Designing a minibinder against a Kribbella cupin

The target is a quercetin dioxygenase-like cupin family protein from Kribbella shirazensis.

Target sequence: MTDVATRAFGERMDLESALPAVIRALPAASSVVTAHKLKAAGCDVLFVAAAAGTELPRHDHDTQNATVIISGGMVLVTDQGERRYGPGEWYQTRPGEMHALRFDADTVQIELRFVQP

Starting binder sequence: NKKEAKKELEKVYDEYGDKTLEEGGLKEFLKLIIENLAQAYAKASPEEKEILKEVVKEMIEMHKEALKKAQ

Folding the sequences together gives this model.
């Protein structure tokens, strides 16, 4: 029971099948969530599947990021407050902007990271 | 060469996209992805080009799925 709940919060093994096979063949990019990365010039594209209950702690990055929710949903927490994003909605995080994420459902999302002007 | 690559990837959008993607700026989001993939596509081997086209197709299908779930 406890191990299953822990897997649901931090593990992503059951969500791999939510991604198409061609995307699953891309290099893995994370140990916290199921993530596969397509490296493009000036931009990395990440395909992410996260279990309900997964939380990513407060952090920032040097990149401009844009994320679209494909299924499920999550709450973005910034210094400006909290906002939930569901399927078909997208948001951006700016370089240096501190943010945290809480997934309230099994979620599939696509994330662009602009890796340099 | 990069212009040619962008055109080839845009054909994937033309083939698999539809009017439902115009909502919420999803069409613009997909076009941005295609523009950023064009350089990688231009440098890609023939096998890698086929993989990139399949990835773009799957991204389009995933966005259409997202709109159905937003209903």
């Amino acid at each position: 029971m406890t191990d299953v709940a822990t897997r649901a919060f931090g593990e992503r093994m059951d969500l791999e099948s939510a991604l198409p096979a061609v995307i699953r063949a891309l290099p893995a990019a994370s140990s916290v969530v199921t993530a596969h990365k397509l490296k493009a010039a000036g931009c990395d594209v990440l395909f992410v599947a996260a279990a309900a209950g997964t939380e990513l702690p407060r952090h920032d990055h040097d990149t401009q990021n844009a994320t679209v929710i494909i299924s499920g949903g999550m709450v973005l927490v910034t210094d400006q407050g909290e906002r939930r994003y569901g399927p078909g909605e997208w948001y951006q995080t700016r370089p240096g902007e501190m943010h945290a994420l809480r997934f309230d459902a099994d979620t599939v999302q696509i994330e662009l990271r602009f890796v340099q002007p | 060469n990069k212009k040619e690559a962008k055109k080839e990837l845009e054909k994937v959008y033309d083939e698999y996209g539809d009017k439902t993607l115009e909502e919420g700026g999803l069409k613009e989001f997909l076009k941005l992805i295609i523009e950023n993939l064009a350089q990688a596509y231009a440098k890609a081997s023939p096998e890698e080009k086929e993989i990139l086209k399949e990835v773009v197709k799957e991204m389009i299908e995933m966005h259409k799925e997202a709109l159905k779930k937003a209903q």

All structures and binding effects described here are computational predictions, and only experiments could confirm them.

The first variant makes the binder edits G24N and L32R, and is predicted to bind far worse than the starting design. Originally, binder Gly24 forms a backbone hydrogen bond with target Trp90, and Leu32 rests against target Leu112 and Phe114. The variant has no reliable placement, but a charged arginine plausibly suits that nonpolar patch badly.

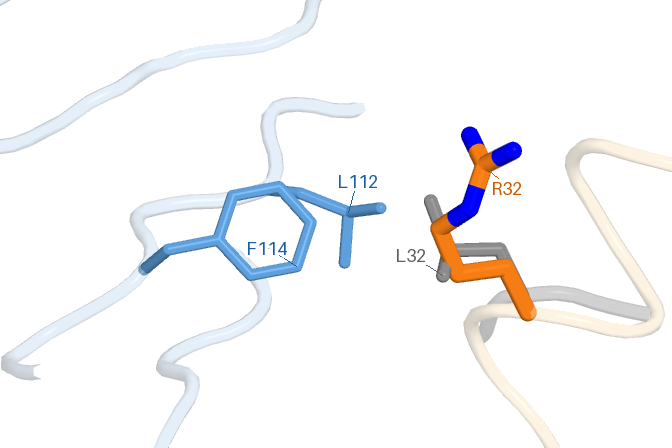
L32R overlaid on the earlier pose, with the old side chain gray, the new one orange, and target Leu112 and Phe114 blue. Throughout, dashed lines are the polar contacts of just the one model drawn; a bond that most other predictions lack is treated as absent in the text.

Pairing L32A with A66F also gives a much poorer predicted binder. Alanine would give up most of Leu32's reach toward target Leu112 and Phe114, while phenylalanine adds bulk where binder Ala66 meets target Ile70 and Pro87. Either could be responsible, and the modelled complex is too uncertain to separate them.

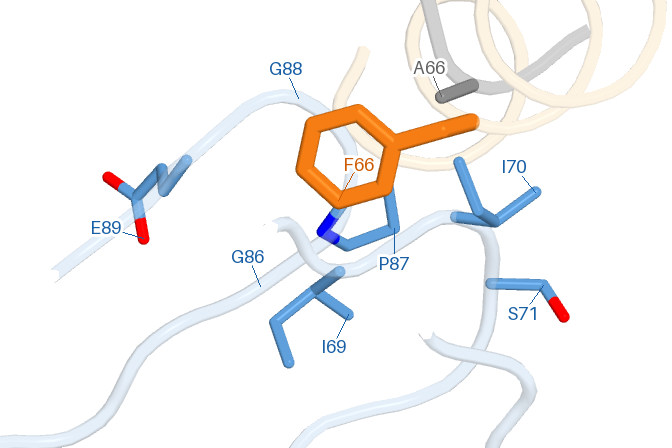
A66F overlaid on the earlier pose, near target Ile70, Ser71 and Pro87.

L52I and M59I together are predicted to be advantageous. Binder position 52 loses its steady contact with target Leu38, while Ile59 keeps the methionine's partners, target Phe47 and Ile110. A stiffer, branched side chain may fit this hydrophobic surface better, though the contacts do not explain the gain. Both edits are carried forward.

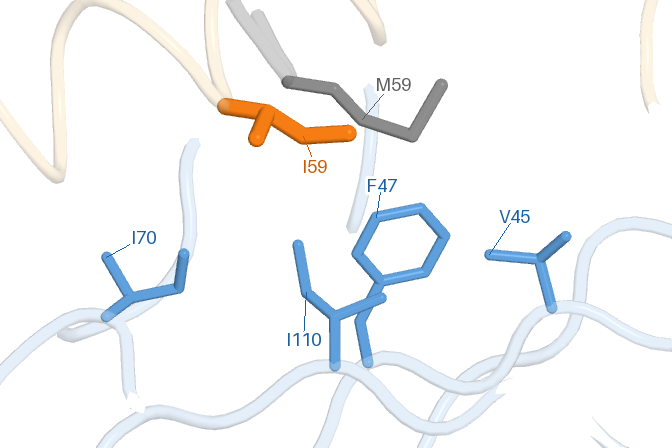
M59I beside target Val45, Phe47, Ile70 and Ile110.

With V55L and A66W added, predicted binding is far weaker than for the best design so far. Before the edits, binder Val55 lies against target Val22 and Phe47, and binder Ala66 against target Ser71. Both replacements are larger and may crowd the third helix off the surface, although no dependable pose emerges to check this.

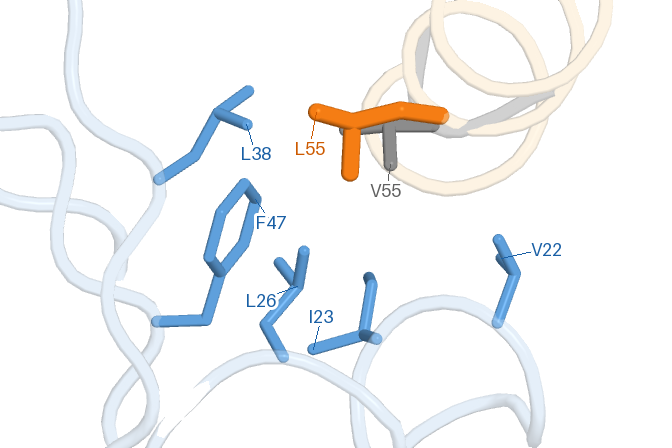
V55L overlaid on the earlier pose, among target Val22, Ile23, Leu38 and Phe47.

The variant with A40M and E54L underperforms badly in silico. Binder Ala40 had been touching the target's own Ala40, and Glu54 target Val22. The new contacts cannot be trusted; methionine may be too long for its site, or the helix may miss its polar glutamate.

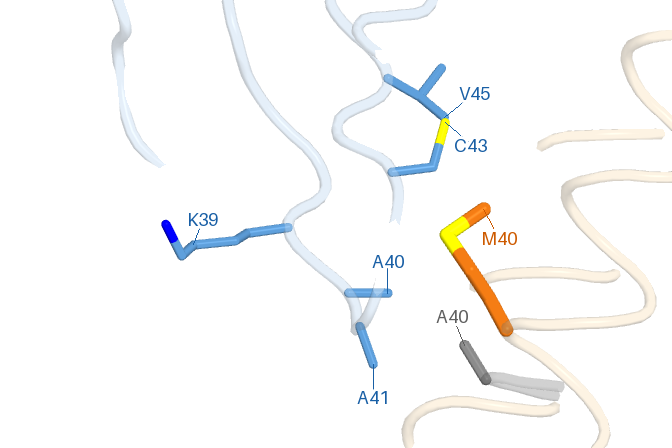
A40M near target Lys39, Ala40, Ala41, Cys43 and Val45.

Combining I33V with I51L yields a better predicted binder. Binder Leu51 settles against target Leu26, which isoleucine only grazed, while the smaller Val33 draws back from target Leu112. Elsewhere, binder Asn36, Ala40 and Met62 pick up target Leu112, Ala41 and Phe47, respectively, as binder Phe29, Gln39 and Val55 release target Leu112, Ala41 and Val22. The benefit may come from this resettling of both helices, and the variant becomes the best design so far.

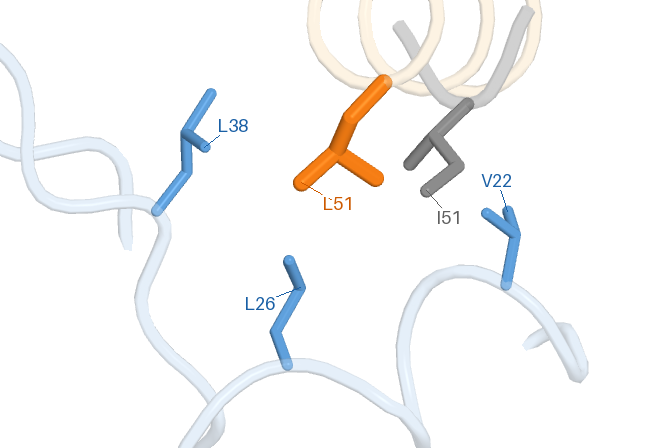
I51L with target Val22, Leu26 and Leu38.

L32I with K69Y is predicted to be severely damaging. Binder Ile32 keeps target Leu112 but loses Phe114, Tyr69 fails to hold the lysine's contacts with target Ser71 and Pro87, and binder Asn36 leaves target Leu112. Isoleucine branches closer to the backbone than leucine, so shape may matter at position 32, though the tyrosine could share the blame.

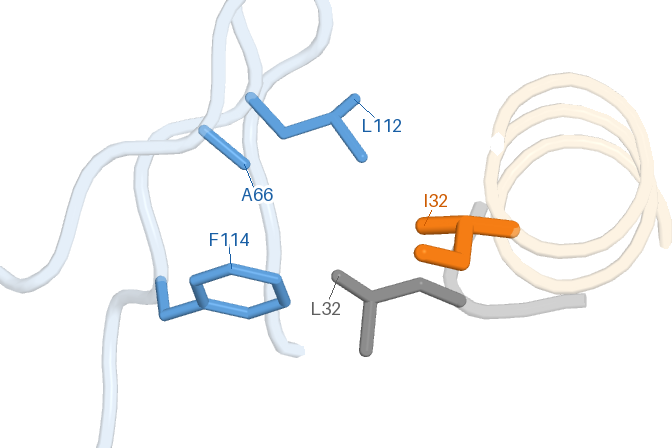
L32I beside target Ala66, Leu112 and Phe114.

Introducing G25E and A40H weakens predicted binding. Binder Glu25 lies against target Trp90 and makes a backbone hydrogen bond to it, where glycine hardly reached. His40 bonds to the backbone of target Lys39 but gives up Ala41. Binder Phe29 and Val33 regain target Leu112, while Leu51 parts from target Leu26. The new hydrogen bonds may not repay the lost packing and the cost of taking polar groups out of water.

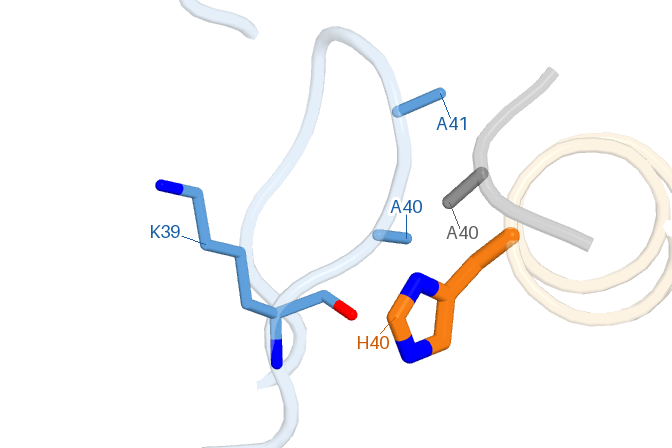
A40H with target Lys39, Ala40 and Ala41.

A variant carrying H63L and K69W outperforms the best design so far in silico. Both binder positions keep their partners, target Val68 for Leu63 and target Ser71 and Pro87 for Trp69, and binder Val55 gains target Ile23. Leucine is a more hydrophobic match for valine than histidine is, and tryptophan offers proline a broad ring, so either might help. Both edits are kept.

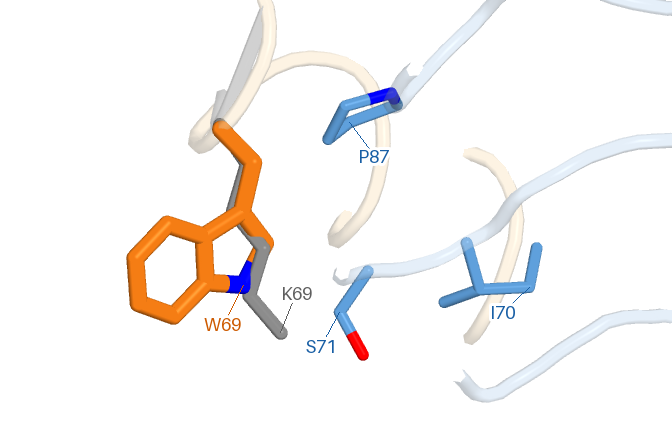
K69W beside target Ile70, Ser71 and Pro87.

E61K together with the reversal W69K is predicted to be tolerated, leaving binding about the same. Binder position 61 has no lasting target contact in either form, and Lys69 meets target Ser71 and Pro87 as tryptophan does. This suggests that H63L supplied most of the preceding gain, unless E61K masks a loss. The best design so far retains Glu61 and Trp69.

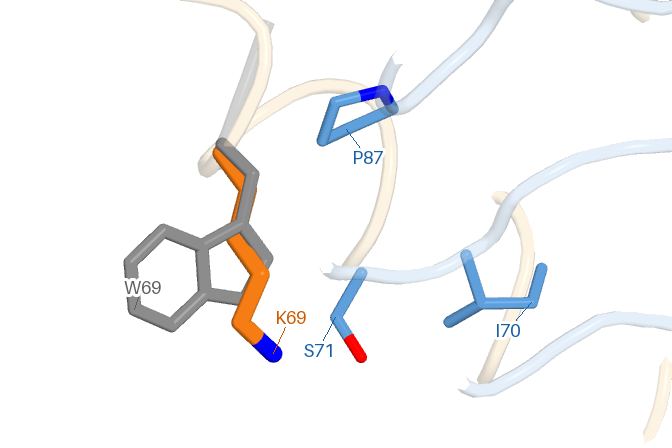
W69K beside target Ile70, Ser71 and Pro87.

With L26Q and A66F, the design is predicted to bind much worse. Binder Gln26 replaces leucine's packing against target Gly88 with a hydrogen bond to its backbone. Phe66 only brushes target Ile70, where alanine sat firmly, and binder Trp69 loses target Pro87. The ring may be propping the end of the helix away from the target.

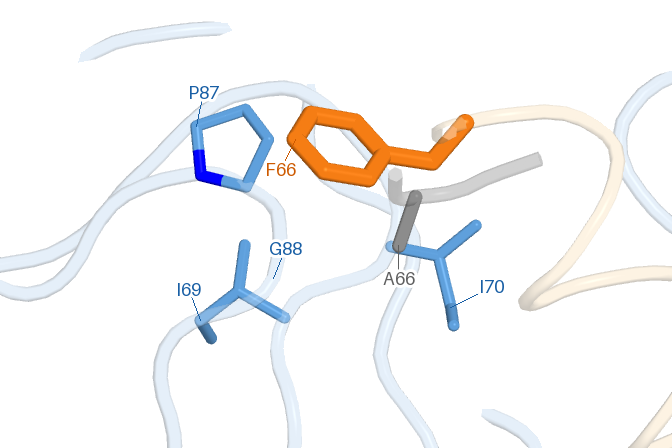
A66F near target Ile69, Ile70, Pro87 and Gly88.

G25Q plus A66K makes a poorer predicted binder. Binder Gln25 gains a backbone hydrogen bond with target Trp90, and Lys66 bonds to the backbone of target Ile70 while touching Pro87. However, binder Val55 loses target Ile23 and Trp69 loses target Pro87. Again, added polar bonds seem not to offset disturbed packing.

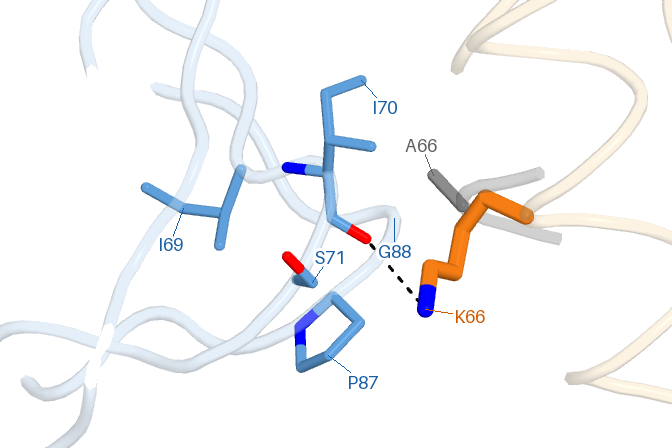
A66K near target Ile70, Ser71 and Pro87.

The edits E28K and L37F are predicted to be damaging. Binder Lys28 stays against target Trp90, while Phe37 keeps target Leu38 and Val45 but trades Cys43 for Ala40. Binder Phe29 and Val33 gain target Leu112, and Phe29 loses target Thr67. The larger ring may shift the second helix, although the charge reversal could also contribute.

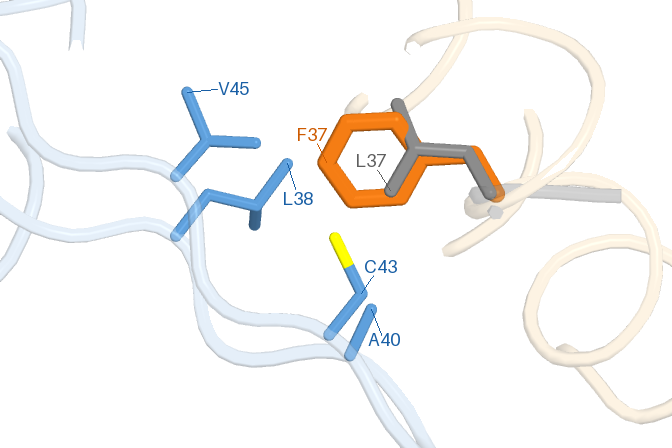
L37F among target Leu38, Ala40, Cys43 and Val45.

After L26E and I59L, predicted binding is far weaker. The contacts offer no explanation, since binder Glu26 still meets target Gly88 and Leu59 still meets target Phe47 and Ile110. A carboxylate held near the target backbone, or a poorer fit from the altered branching, are both possible causes.

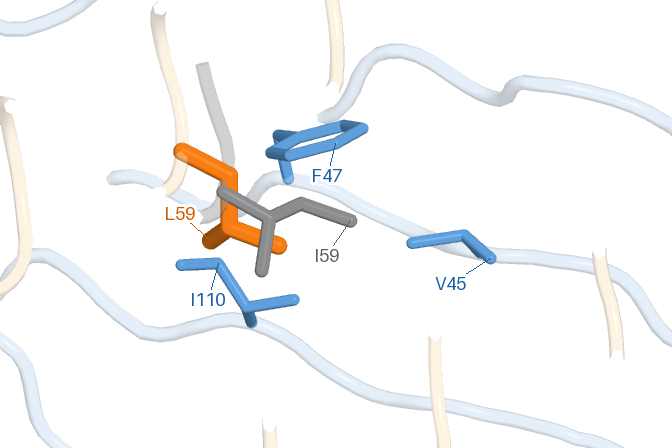
I59L beside target Val45, Phe47 and Ile110.

Combined, L32I and V55E underperform by a wide margin in silico. The binder adopts a different pose: Glu55 leaves valine's site among target Ile23, Leu38 and Phe47 to hydrogen-bond with the backbone of target Gly42 and Cys43. Binder Ile32 keeps target Trp90 but exchanges Phe114 for Gln92. The cost of burying a charge plausibly drives the move, though L32I has accompanied a large loss before.

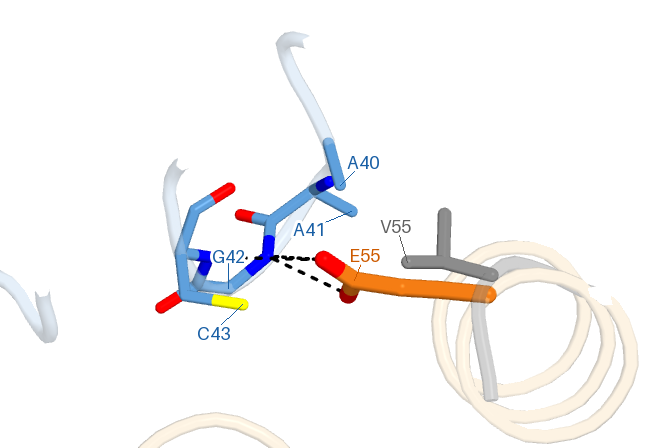
V55E with the old binder overlaid on the new pose, near target Ala40, Ala41, Gly42 and Cys43.

The variant with L26F and L32S is predicted to bind far worse. It cannot be placed with any certainty. A small polar serine is unlikely to replace binder Leu32 against target Trp90 and Phe114, and phenylalanine may be too bulky beside target Gly88.

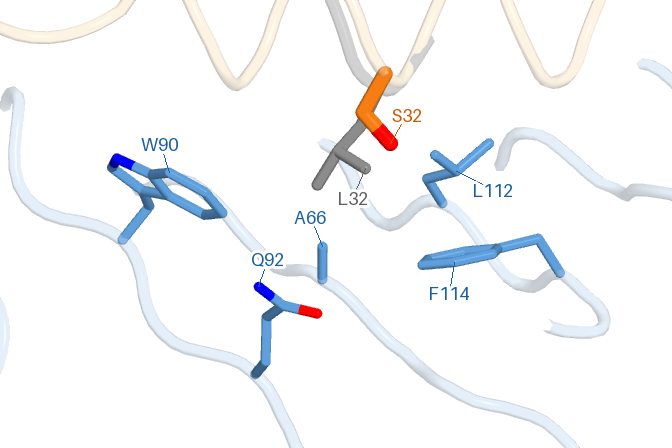
L32S overlaid on the earlier pose, near target Trp90, Leu112 and Phe114.

The best design overall carries I33V, I51L, L52I, M59I, H63L and K69W. It is predicted to bind far better than the starting design, with a confidently modelled interface.

Final binder sequence: NKKEAKKELEKVYDEYGDKTLEEGGLKEFLKLVIENLAQAYAKASPEEKELIKEVVKEIIEMLKEALKWAQ

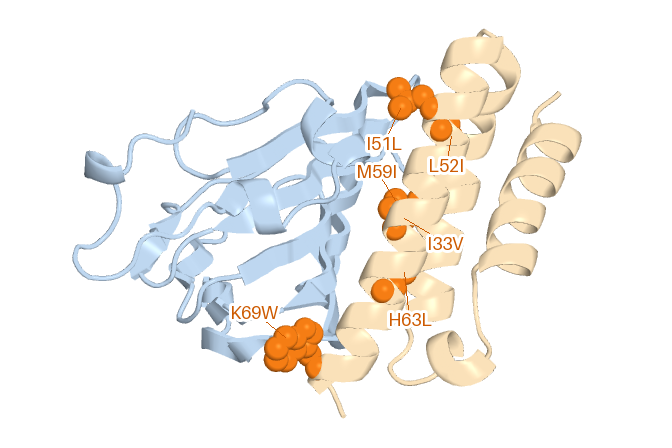
The final complex, with the target pale blue, the binder pale orange and side chains changed from the start as orange spheres.

The predictions favor a binder that lays two helices across the target's hydrophobic strands, mostly through medium-sized nonpolar side chains. On the binder's second helix, Phe29 covers the area around target Val68, Trp90 and Ile110, Leu32 meets Trp90 and Phe114, and Leu37 meets Leu38, Cys43 and Val45. On the third, Leu51 reaches target Leu26 and Leu38; binder Val55, Ile59 and Met62 gather around target Phe47; and Leu63 covers target Val68. Toward the edge, binder position 69 appears to accept lysine or tryptophan, and position 61 either charge.

Because the edits come in pairs, the cautions are inferences. The predictions most consistently favor keeping leucine at binder position 32, even over isoleucine, and a small alanine at 66. They also favor leucine at 26 and glycine at 25, and disfavor extra bulk at 37, 40 and 55, charge in the hydrophobic center, and hydrogen bonds gained at the expense of existing packing.